Design review of a nanobody against the flagellar protein FliS

Target, FliS from Pirellulaceae: MSSSNNPENFRPRTAGGSQQYVDSSIRMASPARLRLMLTERAVEVATTLSRLWRSGEKLGPNEHSLSLLELIGELLNGISGSQDPEEKKLCSQVSDLYVFLSKHLLIAEDTSNADYIDEIQIVLAIEAETWRAVCAQELTSRQSAVSPPHATPSAATSGGLNFSA

Starting nanobody: EVQVVESGGGLVQPGGSLRLSCAASGFTFSTDLLVLGWYRQAPGNQHERVAIITKVGVTYYPDSVKGRFTISRDNAKNTGYLQMNSLKSEDTAVYYCAASLKSRRGYLYWGQGTQVTVSS

The site lay mainly on two helical stretches of FliS, Glu63 to Asn77 and Val99 to Asp110, where leucines sit among acidic side chains. The nanobody's CDR1 and CDR3 met the first, framework Arg49 met the second, and CDR2 spanned both. Numbering is sequential along each chain and follows no antibody scheme. All structures and outcomes here came from computational prediction, and none was measured.

Changing Ile52 to Asn in CDR2 resulted in a predicted loss of binding. The isoleucine had rested against target Leu106, and without it the nanobody could not be placed reliably. A polar amide was probably a poor partner for that leucine.

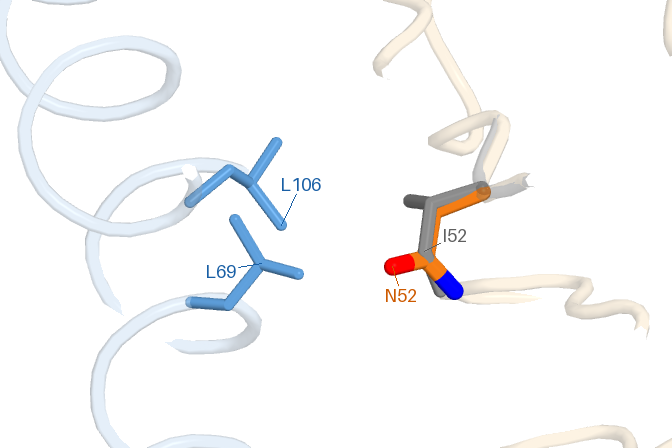
Ile52 to Asn on the earlier pose near target Leu69 and Leu106, with the old side chain gray, the new one orange and target residues blue. These views use one predicted model apiece and draw its polar contacts as dashes; the text goes by what most predictions agree on, which may be fewer bonds.

What Gly106 to Tyr in CDR3 did to modelled binding was weaken it greatly. The glycine backbone had hydrogen bonded to target Glu70, and the variant had no dependable pose. The ring may have found no room so close to the helix.

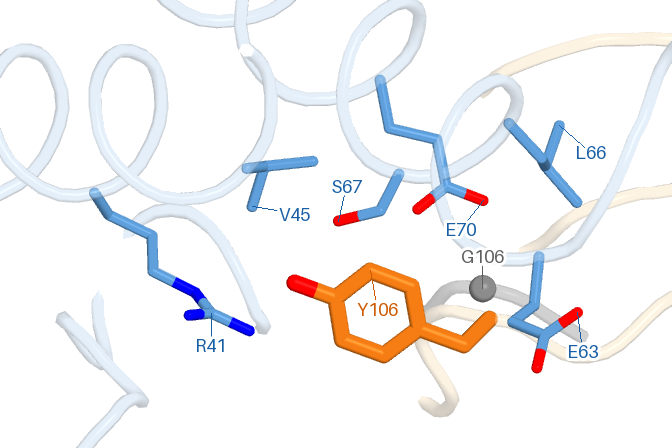
Gly106 to Tyr on the earlier pose, near target Glu63, Leu66, Ser67 and Glu70.

Following Lys55 to Glu in CDR2, the complex was predicted to be more stable, and this became the working design. Lysine had only leaned on target Asn77. Glutamate kept that contact and added a hydrogen bond as the pose shifted. A carboxylate is a good acceptor for an asparagine amide, which may explain the gain.

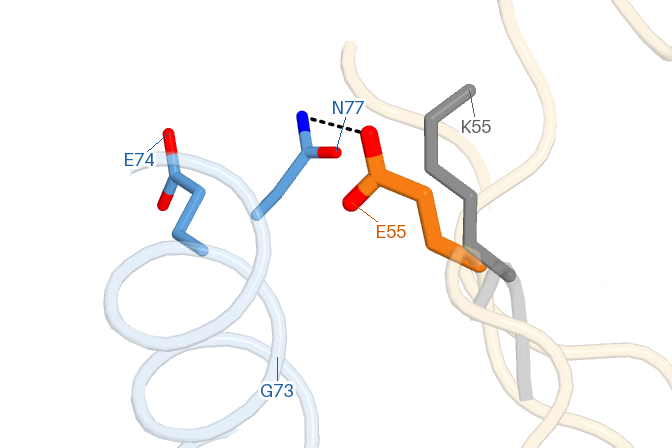
Lys55 to Glu, with target Gly73, Glu74 and Asn77.

Thr54 to Ile, also in CDR2, came out far ahead of the working design in the prediction and was kept. Both side chains touched target Leu69, but isoleucine replaced a hydroxyl with more hydrocarbon, presumably a better match for leucine. The nanobody moved, and its Tyr60 stopped packing against target Asp110 while keeping their hydrogen bond.

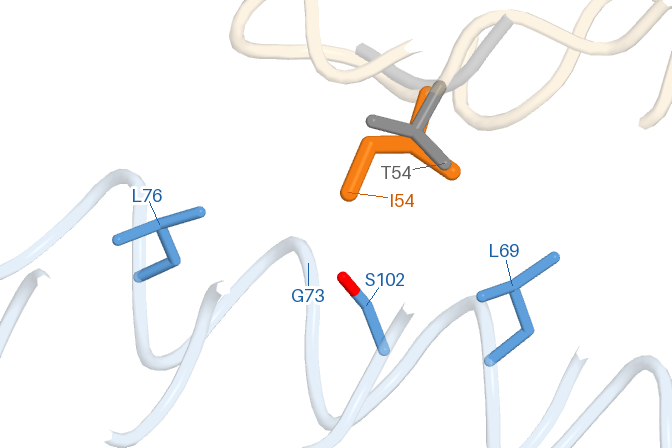
Thr54 to Ile, with target Leu69, Gly73, Leu76 and Ser102.

The joint effect of Tyr60 to Trp in CDR2 with Gly106 to Ala and Leu108 to Ile in CDR3 was sharply reduced predicted engagement. Tyr60 had contacted target Leu106, Ile107 and Asp110, Gly106 had bonded to Glu70, and Leu108 had lain against Leu66. No credible pose remained, and the loss could not be assigned to one substitution.

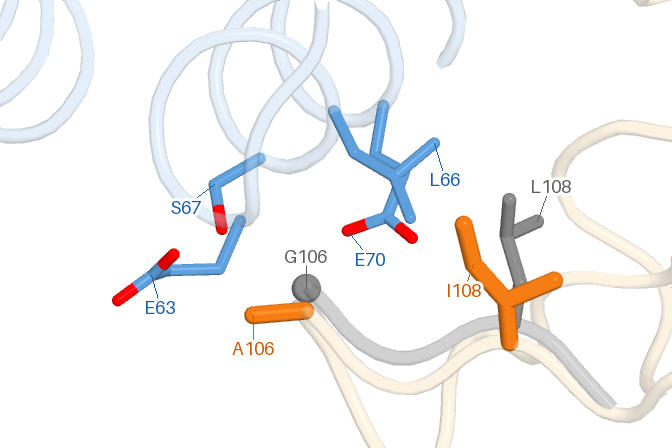
Gly106 to Ala and Leu108 to Ile on the earlier pose, near target Glu63, Leu66, Ser67 and Glu70.

Computed binding after Tyr60 to Arg alone deteriorated. Arginine still lay against target Leu106 and Ile107, and replaced the hydrogen bond to Asp110 with a salt bridge. However, the pose shifted, and binder Arg49 lost both its own bridge to Asp110 and its bond to the Leu106 backbone. The two arginines may have competed for one carboxylate.

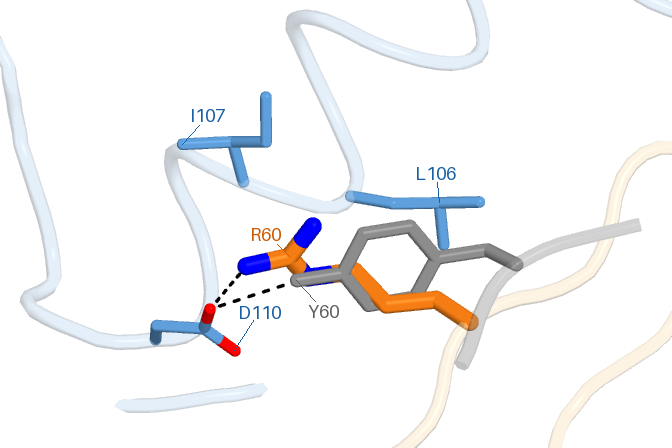
Tyr60 to Arg, with target Leu106, Ile107 and Asp110.

When the binder took on Val35 to Ile in CDR1, Ile54 to Leu and Gly106 to Asn, the result was a predicted loss of binding. Leu54 still met target Leu69, and Asn106 preserved the backbone bond to Glu70. Position 35 kept Leu69, but both it and binder Ser100 lost target Leu66. Uncovering that leucine was a plausible cost, though the substitutions were not separated.

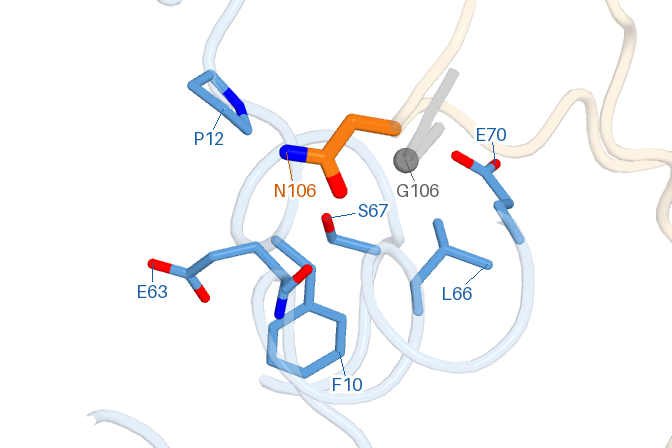
Gly106 to Asn, with the old binder laid onto the new pose, near target Glu63, Leu66, Ser67 and Glu70.

Together, Ile54 to Arg, Glu55 to Met and Leu108 to Asn greatly weakened modelled binding. The original residues had touched target Leu69, Asn77 and Leu66 respectively, and the variant found no convincing placement. Bringing charged or polar groups to two leucines probably contributed.

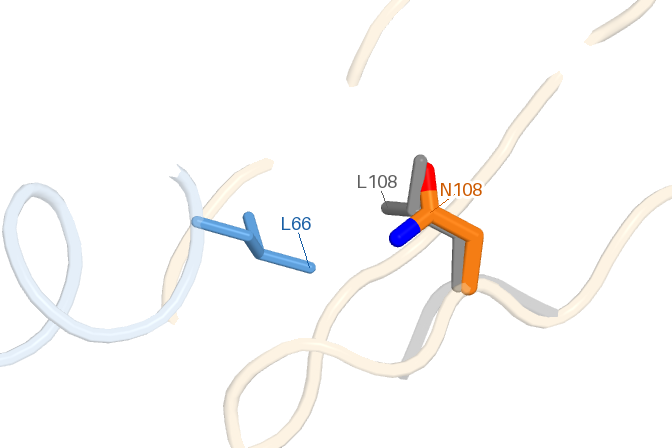
Leu108 to Asn on the earlier pose, beside target Leu66.

Following Gly106 to Ser, the predicted complex was far less stable. No trustworthy pose showed whether the backbone bond to target Glu70 survived. Such a cost from a small side chain suggested tight space or a loop conformation that favors glycine.

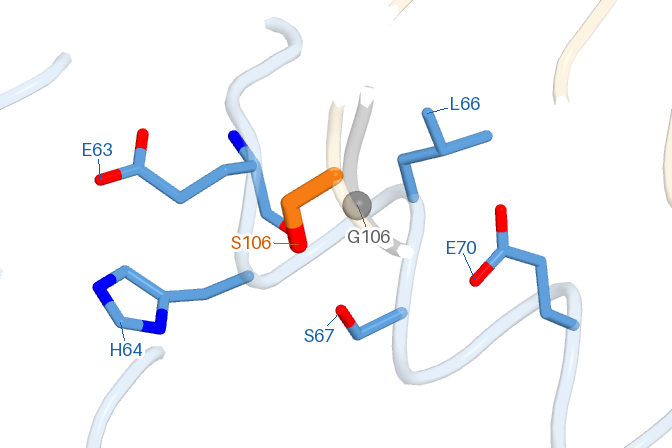
Gly106 to Ser on the earlier pose, near target Glu63, Leu66, Ser67 and Glu70.

Tyr107 to Lys in CDR3 came out behind the working design in predicted binding. Tyrosine had only grazed target Leu66, and lysine brushed Leu66 and Glu70 in a shifted pose. These faint contacts did not explain the decline.

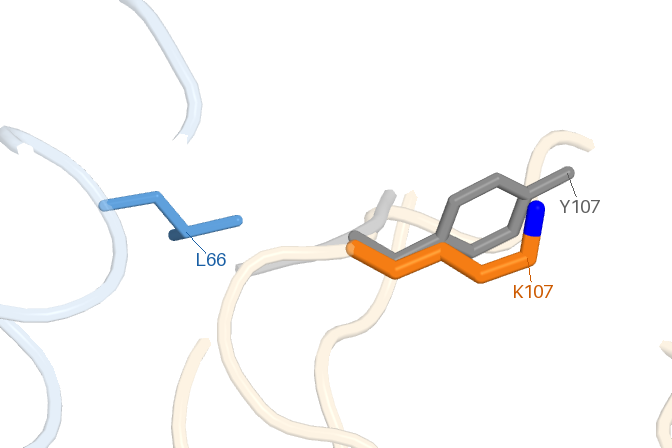
Tyr107 to Lys, beside target Leu66.

The effect of Ser100 to Tyr in CDR3 was a large drop in computed engagement. Serine had both nestled against target Leu66 and hydrogen bonded to Glu70. The variant could not be positioned with confidence, perhaps because tyrosine is too bulky and carries its hydroxyl too far out to fill either role.

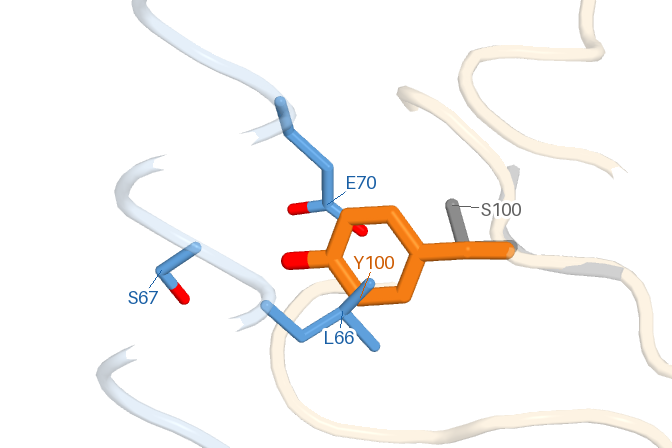
Ser100 to Tyr on the earlier pose, near target Leu66, Ser67 and Glu70.

Predicted binding after Ile54 to Lys, Arg105 to Gln and Tyr107 to Val deteriorated severely, leaving the pose uncertain. Ile54 had covered target Leu69, while Arg105 in CDR3 had touched Glu70 and formed a salt bridge with Glu74. Tyr107 had made little contact. Either adding charge beside the leucine or removing it beside the glutamates could have mattered.

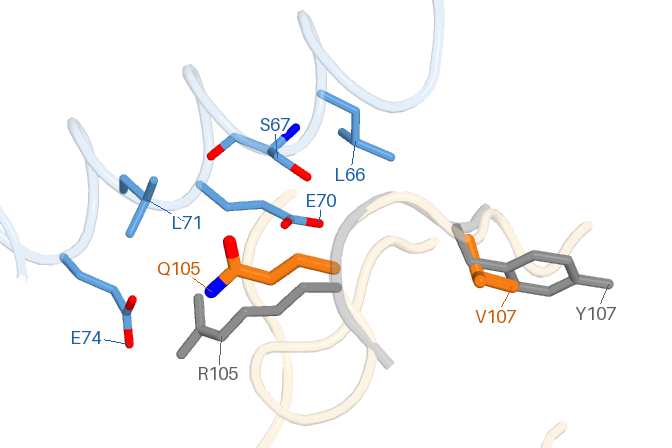
Arg105 to Gln and Tyr107 to Val on the earlier pose, near target Leu66, Glu70 and Glu74.

Changing Val35 to Leu brought a loss of expected binding. The side chain kept target Leu69 but traded Leu66 for Glu70, and binder Ser100 also lost Leu66 as the pose moved. This echoed the variant containing Ile35, suggesting that extra bulk here disturbed the fit around Leu66.

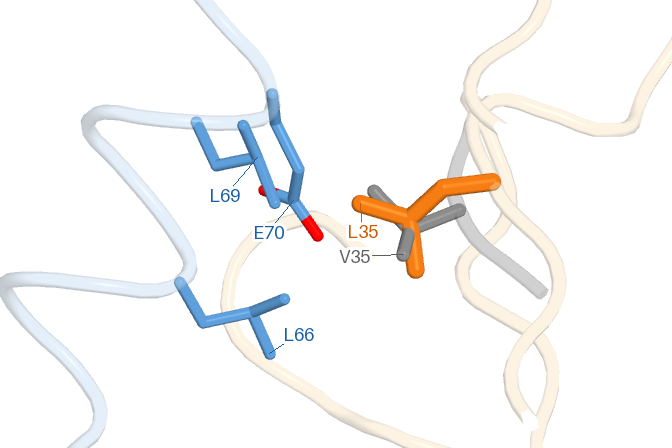
Val35 to Leu, with target Leu66, Leu69 and Glu70.

What Gly106 to Asp did to predicted binding was weaken it drastically, with no reliable pose remaining. Beyond the apparent cost of replacing glycine, aspartate may have been repelled by target Glu70, the former backbone partner.

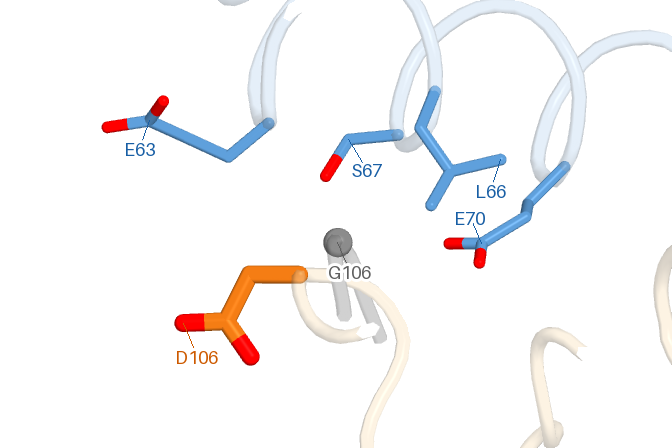
Gly106 to Asp on the earlier pose, near target Glu63, Leu66, Ser67 and Glu70.

Following Val56 to Gly and Thr59 to Glu in CDR2 with Arg104 to Lys in CDR3, the modelled complex was far more stable, and all three were kept. Valine had pressed against target Leu76 and Asn77, whereas glycine only skimmed them and Gly73. Position 59 remained at the fringe of target Lys103, and position 104 had no consistent contact before or after. The pose shifted, bringing binder Glu55 near the like charge of target Glu74. These contacts did not explain the gain. Glycine may have relaxed the loop, or Glu59 may have been attracted to Lys103, but neither was tested alone.

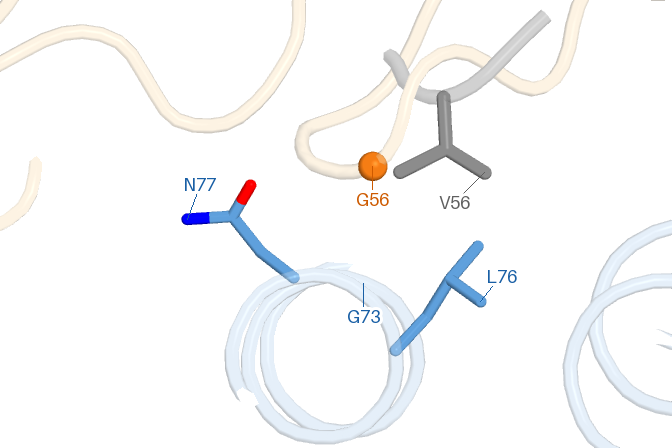
Val56 to Gly, with target Gly73, Leu76 and Asn77.

That variant was the best overall, with predicted binding far better than at the start and a confidently modelled interface. It carried Thr54 to Ile, Lys55 to Glu, Val56 to Gly, Thr59 to Glu and Arg104 to Lys.

Final nanobody: EVQVVESGGGLVQPGGSLRLSCAASGFTFSTDLLVLGWYRQAPGNQHERVAIIIEGGVEYYPDSVKGRFTISRDNAKNTGYLQMNSLKSEDTAVYYCAASLKSKRGYLYWGQGTQVTVSS

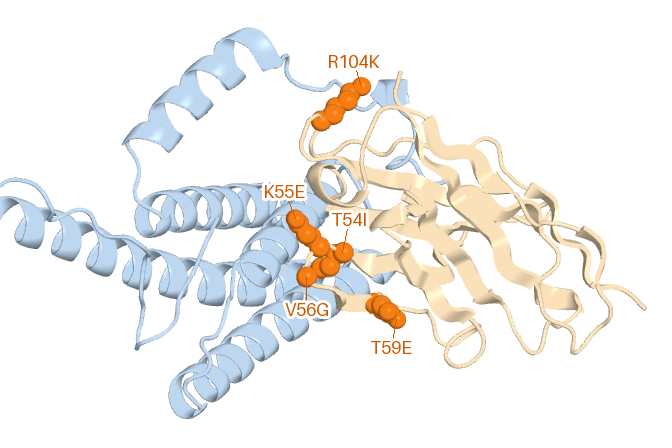
The final complex, with FliS pale blue, the nanobody pale orange and side chains that differ from the start as orange spheres.

The predictions favored closely fitted nonpolar contact with the target's leucines: binder Val35 and Leu108 on Leu66, Val35 and Ile54 on Leu69, and Ile52 and Tyr60 on Leu106. Around these, they favored small Ser100 and Gly106 bonding to target Glu70, and Glu55 bonding to Asn77. Binder Arg49 and Arg105 supplied salt bridges to Glu109 and Glu74, although neither was varied alone. Gly56, Glu59 and Lys104 were supported only as a set.

The predictions disfavored every replacement tried for Gly106, extra bulk at 35 or 100, asparagine at 52, arginine at 60 and lysine at 107. Positive charge at 54 also fared badly, though only in combinations. Acidic as this site was, no variant that added a positive charge improved predicted binding.